# Mutating a nanobody against a winged helix-turn-helix regulator

Our target was a winged helix-turn-helix transcriptional regulator from a Patescibacteria bacterium.

Target sequence: MSKNTPKKIVEKVSAVLRNRNTYHLGLVQAKAYRMLKQQTTEALIHLDISTIEWAFLGLLYERPKAVRASVVAEDLGVEAPFVTLIIKKLKKRSLIELKEDAHDSRVKLLCLTSKGKQFVQSTEIHVREVMRPLVQGIDLSDLATYIAVLEQIIQNVQKRAVLDEK

Starting nanobody, numbered sequentially along the chain: QVQLQESGGGLVQPGGSLRLSCAASGSISSSSFRGWYRQVPGKERELVATILNQDHTAFADSARGRFTISRGNAKNTVYLQMNNLKPEDTAVYYCWSFPLRSDSDGTWGQGTQVTVSS

Predicted complex (target, then binder):
């Protein structure tokens, strides 16, 4: 009598995969997010910026041209009044500045100052040192796939929002 | 007003070591990034290492594991210990001070040449 016939092994593996339900996947994702956010917050505490403010600066750093505050709000997934508070704090520290749009003087565009660019460069390598052990044992290709999956989920949610507004 | 002065550069063979020093005149906030950039002629300055305090240091990938950075308690001196030097490390090394809570730009030293050649 065989304990592990080839058919039973395949059925056992298939049952395990089918038992991965939405509440378990949601819990794992939420826990990972909270733990990563805590680690990043600790890395930034001596720099007097929050994780969302760090993301704000990073978005500006990656862009060659000044951008509208509404674009940054959309990319961060936050409401406009909250972006206004971030702008006020970061301007007070001389990390960002506002410019007028060449085609419409009512439109204000955001960019990093020279100080802001230096701040991002120095801060990035400090945050990277905190993050390095957190991704130990994970191949770069798996991290790339993880990011692509998250981006596809975001697109799917946005696609549904457009259809619901008919 | 802060002024920075580097020392300790020179000519060294591959595999050798150098220790760079950066002395600061004037008042430097305890909440300042200090560190080192380097520049090869015709290229942009690149970040090599930063220190906020003795527990918060970071390095560019090219320097990681070979260089260490420290901050002297008195005299506001920052040190860069460079070990296992390679020809690719040949550059002018600039020390740097960046005040975190001031609207001033960062301050650069005059630079010190490091040459790694057989």
């Amino acid at each position: 009598m065989s304990k592990n016939t080839p058919k039973k092994i395949v059925e056992k593996v298939s049952a395990v995969l089918r038992n991965r339900n939405t509440y378990h996947l949601g819990l794992v994702q939420a826990k990972a997010y909270r733990m990563l956010k805590q680690q990043t917050t600790e890395a930034l505490i001596h720099l007097d910026i929050s994780t969302i403010e760090w993301a704000f600066l990073g978005l500006l750093y990656e862009r060659p041209k000044a951008v509208r505050a509404s674009v940054v709000a959309e990319d961060l997934g936050v409401e406009a009044p909250f972006v206004t508070l971030i702008i006020k704090k970061l301007k007070k520290r001389s990390l960002i500045e506002l410019k007028e749009d060449a085609h419409d003087s009512r439109v204000k565009l955001l960019c990093l100052t020279s100080k802001g660019k230096q701040f991002v460069q120095s801060t990035e390598i400090h945050v990277r040192e905190v993050m390095r052990p957190l991704v130990q044992g994970i191949d770069l290709s798996d991290l790339a796939t993880y990011i692509a999956v998250l981006e596809q989920i975001i697109q799917n949610v946005q696609k549904r929002a457009v259809l619901d507004e008919k | 007003q802060v002024q920075l002065q580097e020392s300790g550069g020179g000519l060294v063979q591959p595999g050798g070591s150098l220790r760079l020093s950066c002395a600061a005149s004037g008042s430097i906030s305890s909440s300042s990034f200090r560190g080192w950039y380097r520049q090869v002629p015709g290229k942009e300055r690149e970040l090599v290492a930063t220190i906020l305090n003795q527990d918060h240091t970071a390095f560019a990938d090219s320097a990681r594991g070979r260089f260490t950075i420290s901050r002297g308690n008195a005299k506001n001196t920052v040190y860069l210990q460079m070990n296992n030097l390679k020809p690719e490390d040949t550059a002018v090394y600039y020390c740097w001070s960046f005040p975190l809570r001031s609207d001033s730009d960062g301050t650069w030293g005059q630079g010190t040449q490091v040459t790694v050649s057989s």

Every structure and binding effect here was computed, and none was measured.

## 1. Ser102Asp

We began in the nanobody's CDR3, where Ser102 hydrogen-bonded through its backbone to the target's Lys115. The binder bearing Ser102Asp was predicted to engage the target about as tightly as the baseline, our starting sequence, which stayed in place. Aspartate kept the bond, so a negative charge near that lysine apparently added little.

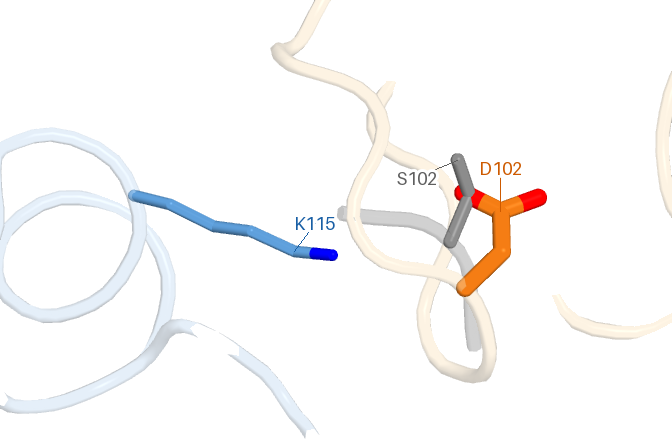
Ser102Asp beside the target's Lys115, with the old side chain gray, the new one orange and target residues blue. Each close-up shows one of several predicted models, with close polar atoms joined by dashes; the description keeps to bonds found in a majority of the models.

## 2. Arg101Leu + Ser102His + Gly106Arg

In CDR3, Arg101 formed a salt bridge with the target's Asp48, Ser102 bonded to its Lys115, and Gly106 brushed its Gln118. These mutations probably left the binder binding far less tightly, by our predictions, and were dropped. The complex could not be modelled reliably, so we had no new contacts to read and no single mutation to blame.

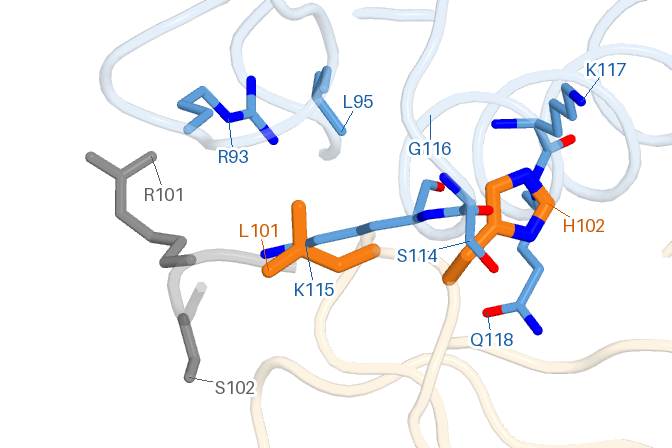
Arg101Leu + Ser102His, laid onto the earlier design's pose, near the target's Arg93, Lys115 and Gln118.

## 3. Leu100Val + Arg101His + Asp103Ser

Still in CDR3, Leu100 lay against the target's Leu47 and Phe119, with a backbone bond to its Arg93. Arg101 paired with the target's Asp48, and Asp103 grazed its Ser94 and Lys115. Swapped into the baseline, these changes boosted predicted binding, and we carried them forward.

Val100 kept the Leu47 and Arg93 contacts but lost Phe119. His101 rested against Asp48, and Ser103 lightly met the target's 92–94 stretch and Lys115. The salt bridge was evidently dispensable, though the contacts did not explain the gain.

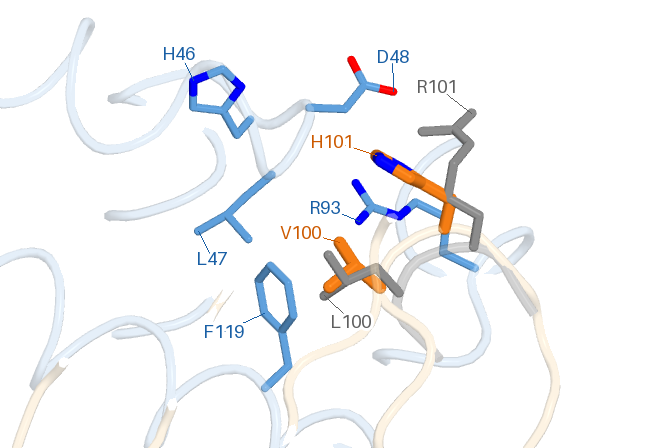
Leu100Val + Arg101His near the target's Leu47, Asp48, Arg93 and Phe119.

## 4. Ser103Asn

What about that new serine, which only skimmed the target's Lys92, Arg93, Ser94 and Lys115? With Ser103Asn, binding was expected to stay about level with the baseline, so serine remained. Asparagine made the same light contacts, while the binder's Ser104 lost a backbone bond to Lys115. This position seemed to tolerate either small polar residue.

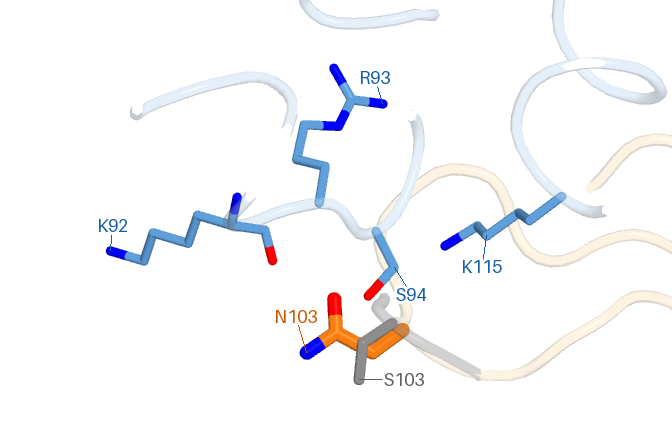
Ser103Asn beside the target's Lys92, Arg93, Ser94 and Lys115.

## 5. Ser102Tyr

We returned to Ser102 and its backbone bond to the target's Lys115. If tested, Ser102Tyr was predicted to come out far behind the baseline, and it was discarded. The bond survived, so the contacts offered no explanation. Perhaps the loop could accommodate a compact aspartate here but not a ring, which would also fit the histidine in design 2.

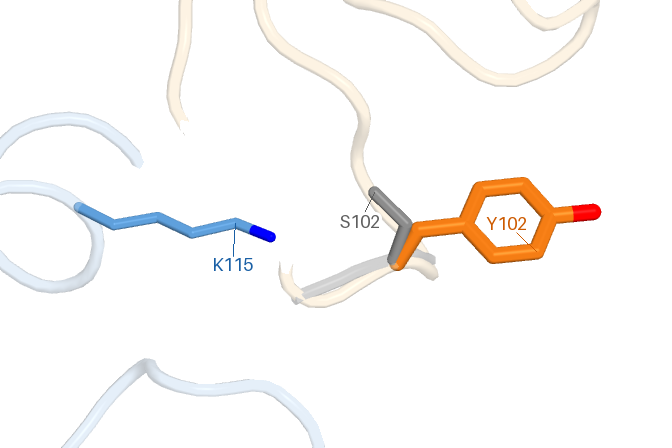
Ser102Tyr beside the target's Lys115.

## 6. Asn53Lys + His56Lys + Thr57Ala

Over in CDR2, Asn53 had no lasting target contact, His56 leaned on the target's His46, and Thr57 grazed its His126 and Glu129. The binder bearing these mutations was predicted to engage the target more tightly and became the baseline.

Lys53 stayed clear of the target, Lys56 brushed His126, and Ala57 kept threonine's faint contacts. Their neighbors shifted: the binder's Gln54 met His46, its Thr50 met Ser122, and its Leu52 traded the target's Leu47 for His126. The loop may have settled better as a whole.

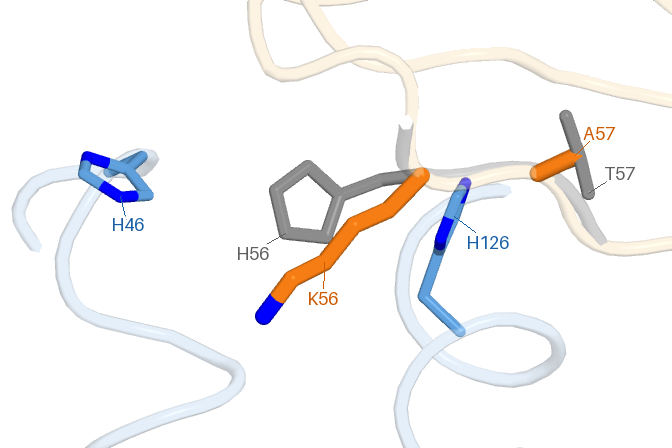
His56Lys + Thr57Ala near the target's His46 and His126.

## 7. Phe59Met + Phe98Trp + Ser103Glu

CDR2's Phe59 lightly touched the target's Ile125. In CDR3, Phe98 nestled against the target's Lys115, Gln118 and Phe119, while Ser103 skimmed its 92–94 stretch and Lys115. This combination probably left the binder with much weaker modelled binding, and was set aside.

Met59 and Glu103 made only glancing contacts. Trp98 lost Gln118, and the binder's Trp96 and Pro99 lost hydrogen bonds to Gln118 and Lys115. Tryptophan may have crowded this helix, although it was never tried alone.

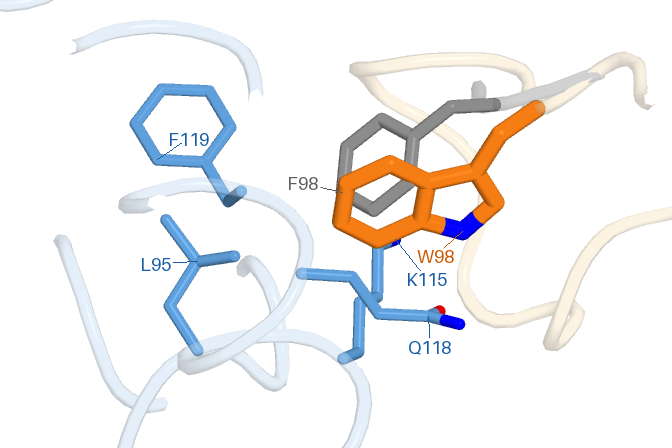
Phe98Trp beside the target's Lys115, Gln118 and Phe119.

## 8. Gln54Asn

Gln54, in CDR2, rested against the target's His46. Swapped into the baseline, Gln54Asn hardly altered predicted binding, so glutamine stayed. The shorter amide added a hydrogen bond to His46, but the binder's Tyr37 and Leu47 lost hold of the target's Gln121, and Thr50 of its Ser122. Gains and losses may have cancelled.

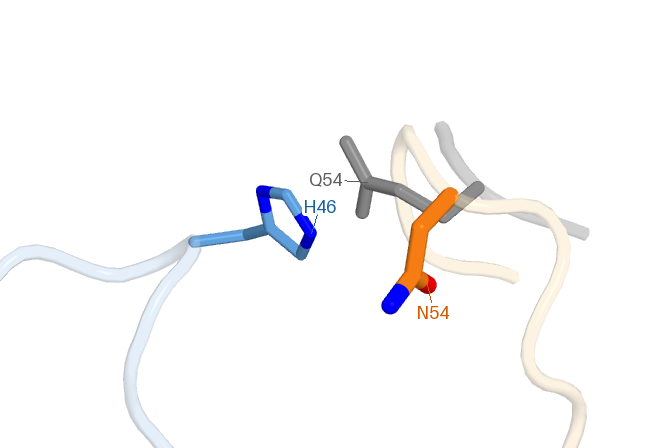
Gln54Asn beside the target's His46.

## 9. Ala57His

CDR2's Ala57 had only slight contact with the target's His126 and Glu129. With Ala57His, binding was expected to decrease relative to the baseline, and alanine was retained. Histidine engaged those residues no further, while the binder's Lys53 replaced Gln54 against the target's His46. The ring may have disturbed the loop without offering anything in return.

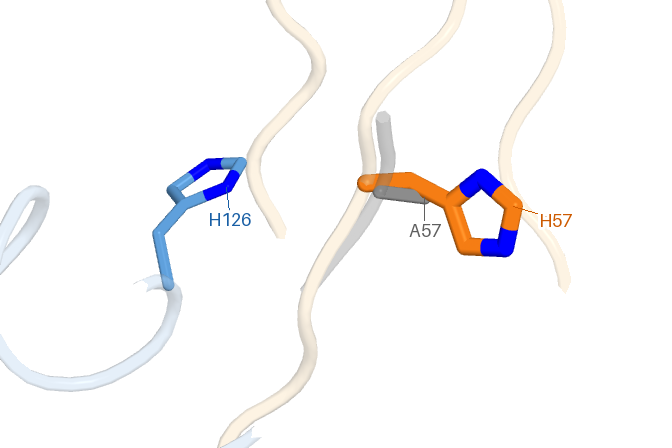
Ala57His beside the target's His126.

## 10. Trp96Thr

At the base of CDR3, Trp96 hydrogen-bonded to the target's Gln118 and lay against its Ser122. If tested, Trp96Thr was predicted to finish about level with the baseline, which we kept. Threonine preserved the bond but lost Ser122, and the binder's Trp108 came against Gln118. The large ring appeared unnecessary, perhaps because that other tryptophan compensated.

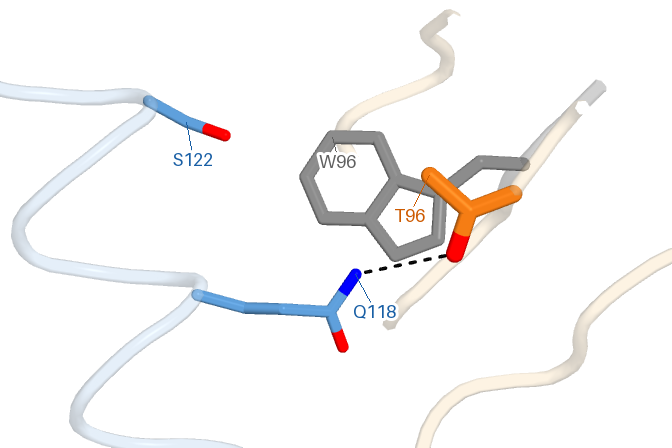
Trp96Thr near the target's Gln118 and Ser122.

## 11. Phe98Leu

Next came CDR3's Phe98, seated against the target's Lys115, Gln118 and Phe119. The binder bearing Phe98Leu was predicted to engage the target more tightly, making it the new baseline.

Leucine kept the same partners, and the binder's Leu52 regained the target's Leu47, though Thr50 lost the target's Ile125 and Gln54 its His46. A smaller, more flexible hydrophobic side chain plausibly fitted better between the phenyl ring and the carbon stems of lysine and glutamine.

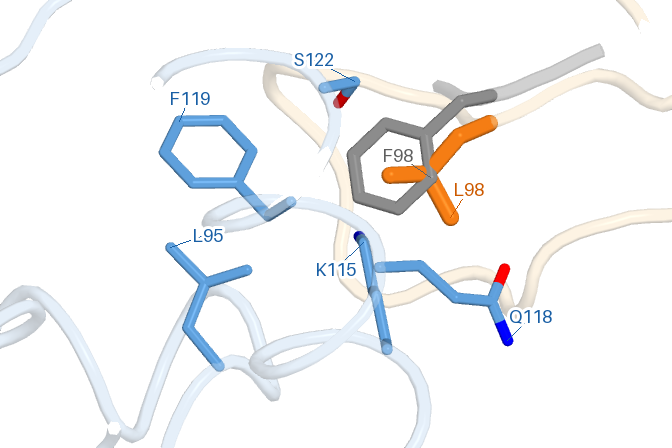
Phe98Leu beside the target's Lys115, Gln118 and Phe119.

## 12. Ala57Gly + Leu98Tyr + Ser103Arg

Ala57 grazed the target's His126 and Glu129, Leu98 lay against its Lys115, Gln118 and Phe119, and Ser103 now had a backbone bond to its Ser94. In the model, these mutations probably left the binder binding less tightly, and none was kept.

Gly57 brushed only Glu129. Tyr98 and Arg103 bonded to the target's backbone at Lys115 and Lys92 respectively, while the binder's Phe33 lost the target's Phe119. A ring at 98 may again have fitted less well, but a floppier CDR2 or arginine near the target's basic residues could also have been responsible.

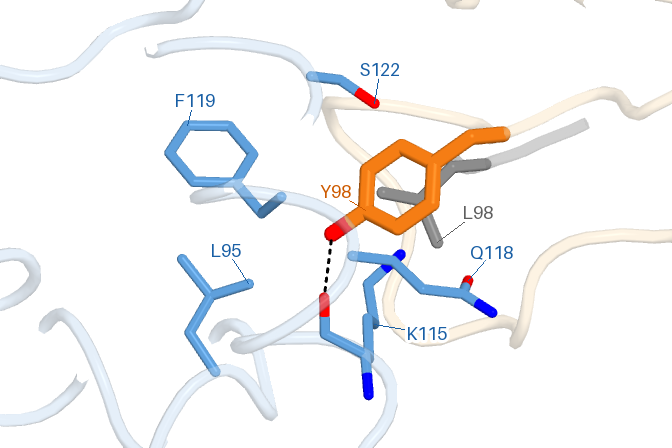
Leu98Tyr beside the target's Lys115, Gln118 and Phe119.

## 13. Leu52Phe + Lys56Val + Gly106Ser

In CDR2, Leu52 sat against the target's Leu47 and His126, and Lys56 brushed its His46 and His126. CDR3's Gly106 skimmed the target's Gln118. Swapped in together, these changes left predicted binding essentially unaltered, and the baseline stood.

Phe52 exchanged His126 for His46, Val56 settled against His126, and Ser106 hydrogen-bonded to Gln118. The added contacts may simply have been too peripheral to matter.

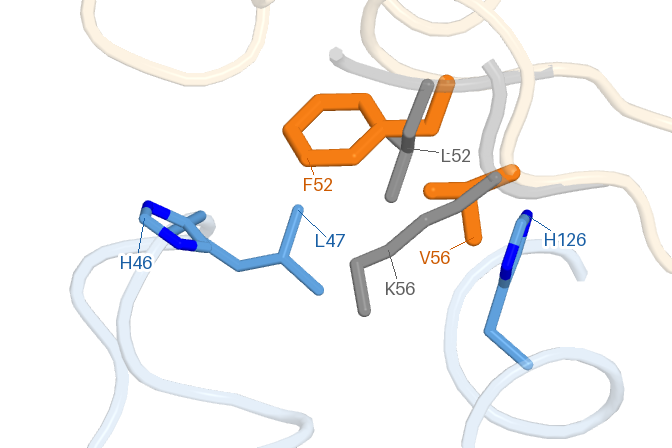
Leu52Phe + Lys56Val near the target's His46, Leu47 and His126.

## 14. Ser102Thr

Here again was Ser102, with its backbone bond to the target's Lys115. With Ser102Thr, binding was expected to stay roughly level, and serine remained. Threonine kept the bond, supporting the idea that this position accepted compact side chains.

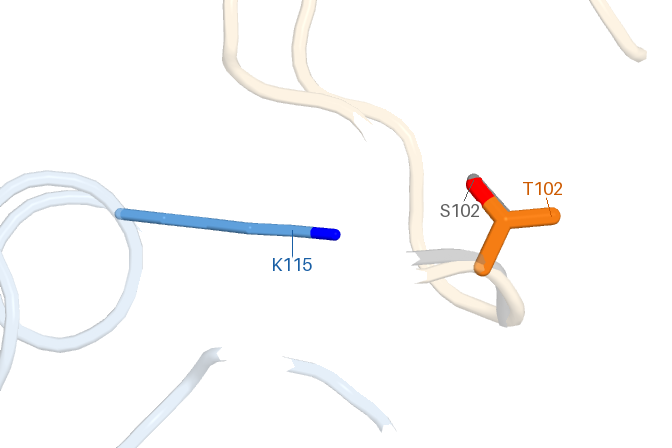
Ser102Thr beside the target's Lys115.

## 15. Leu52Ala + Ala57Thr + Ser104Glu

Leu52 contacted the target's Leu47 and His126, Ala57 grazed its His126 and Glu129, and Ser104's backbone bonded to its Lys115. If tested, this design was predicted to come out about even with the baseline, so it was not adopted.

Ala52 kept only a faint touch on His126, while the binder's His101 reached the target's Leu47, possibly compensating. Thr57 and Glu104 preserved the old contacts. Position 52 looked forgiving, at least in these combinations.

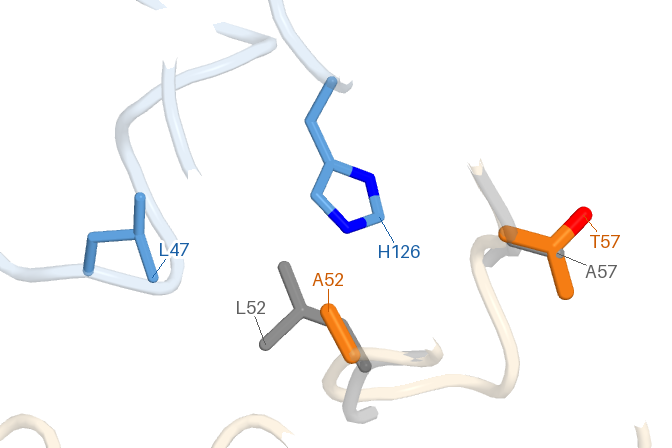
Leu52Ala + Ala57Thr near the target's Leu47 and His126.

## 16. Lys53Asn + Ala58Val + Asp105Pro

In CDR2, Lys53 brushed the target's His46, and Ala58 fitted against its Ile125 and His126. CDR3's Asp105 had no lasting partner. The binder bearing these mutations was predicted to engage the target less tightly, and we left it behind.

Asn53 still brushed His46, Pro105 stayed clear, and Val58 additionally reached the target's Glu129. However, the binder's Thr50 lost its hydrogen bond to His126, and Leu52 lost that histidine too. Valine may have wedged CDR2 off the helix, though the other mutations could have contributed.

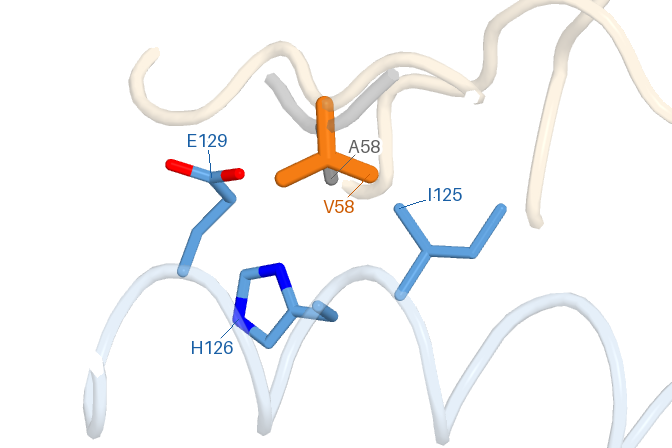
Ala58Val beside the target's Ile125, His126 and Glu129.

## 17. Ser103Gly

CDR3's Ser103 bonded through its backbone to the target's Ser94. By our predictions, Ser103Gly probably left the binder binding about as tightly, so nothing changed hands. Glycine kept the bond, suggesting that serine's hydroxyl contributed little.

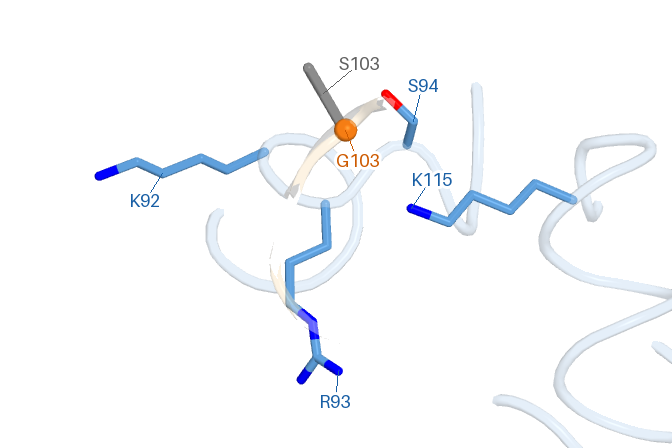
Ser103Gly beside the target's Lys92, Arg93, Ser94 and Lys115.

## 18. Arg34Val + Ala57Thr + His101Leu

CDR1's Arg34 had no consistent target contact, Ala57 grazed the target's His126 and Glu129, and His101 rested on its Asp48. Swapped into the baseline, these changes made little difference to predicted binding and were not kept.

Val34 stayed clear, Thr57 matched alanine's contacts, and Leu101 only skimmed Asp48 and its surroundings. Close contact with that aspartate seemed optional, and leucine at 101 was unlikely to explain design 2 by itself.

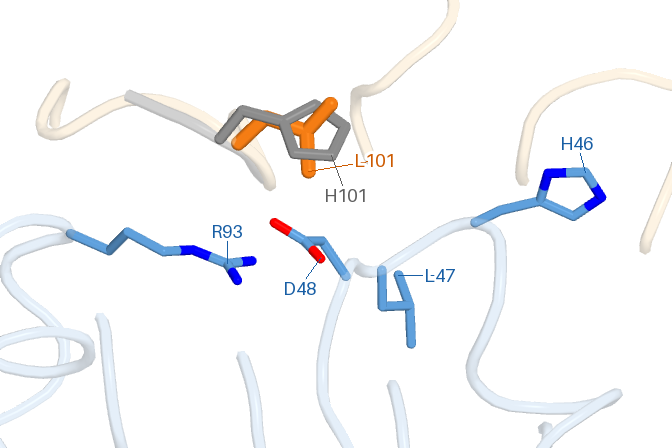
His101Leu near the target's His46, Leu47, Asp48 and Arg93.

## What the predictions favored

The best overall was design 11, carrying Asn53Lys + His56Lys + Thr57Ala + Phe98Leu + Leu100Val + Arg101His + Asp103Ser. It was predicted to bind far better than the start, with a confidently modelled interface.

Final sequence: QVQLQESGGGLVQPGGSLRLSCAASGSISSSSFRGWYRQVPGKERELVATILKQDKAAFADSARGRFTISRGNAKNTVYLQMNNLKPEDTAVYYCWSLPVHSSSDGTWGQGTQVTVSS

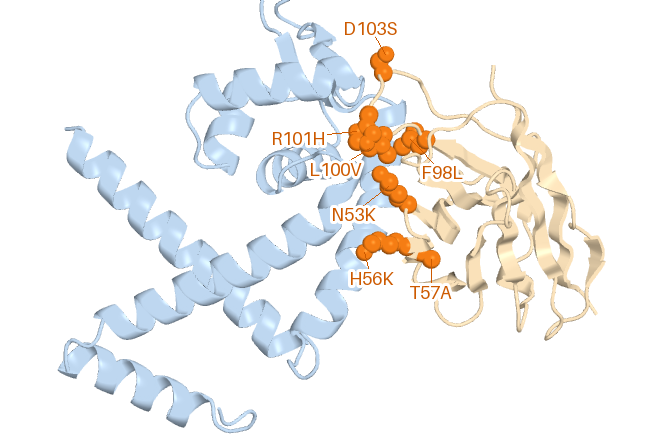
The whole final complex, with the target pale blue, the binder pale orange and side chains that differ from the start as orange spheres.

So what did this target want? The modelled interface centered on its helix from Lys115 to Arg132. The binder's Phe33 covered the target's Leu47, Phe119, Ser122 and His126, and Thr50 hydrogen-bonded to His126. In the framework, the binder's Tyr37 and Leu47 met Gln121, while Asp61 and Arg64 paired with the target's Arg128 and Glu129. These binder positions were never varied, so their ideal side chains remained unknown.

The predictions favored a medium-sized aliphatic residue at binder position 98, and compact residues at 57, at 102 and, more tentatively, at 58. They also favored a CDR3 whose backbone could bond to the target's Arg93, Ser94 and Lys115, with hydrophobic valine at 100 against the target's Leu47 and a small neutral residue at 103. Binder positions 52, 54, 96 and 101 appeared tolerant.

The clearest things to avoid were tyrosine at 102 and histidine at 57. Larger rings at 98 and long charged residues at 103 were suspect only from combinations. Overall, the predictions favored side chains that let the loops sit comfortably over ones that merely added a hydrogen bond.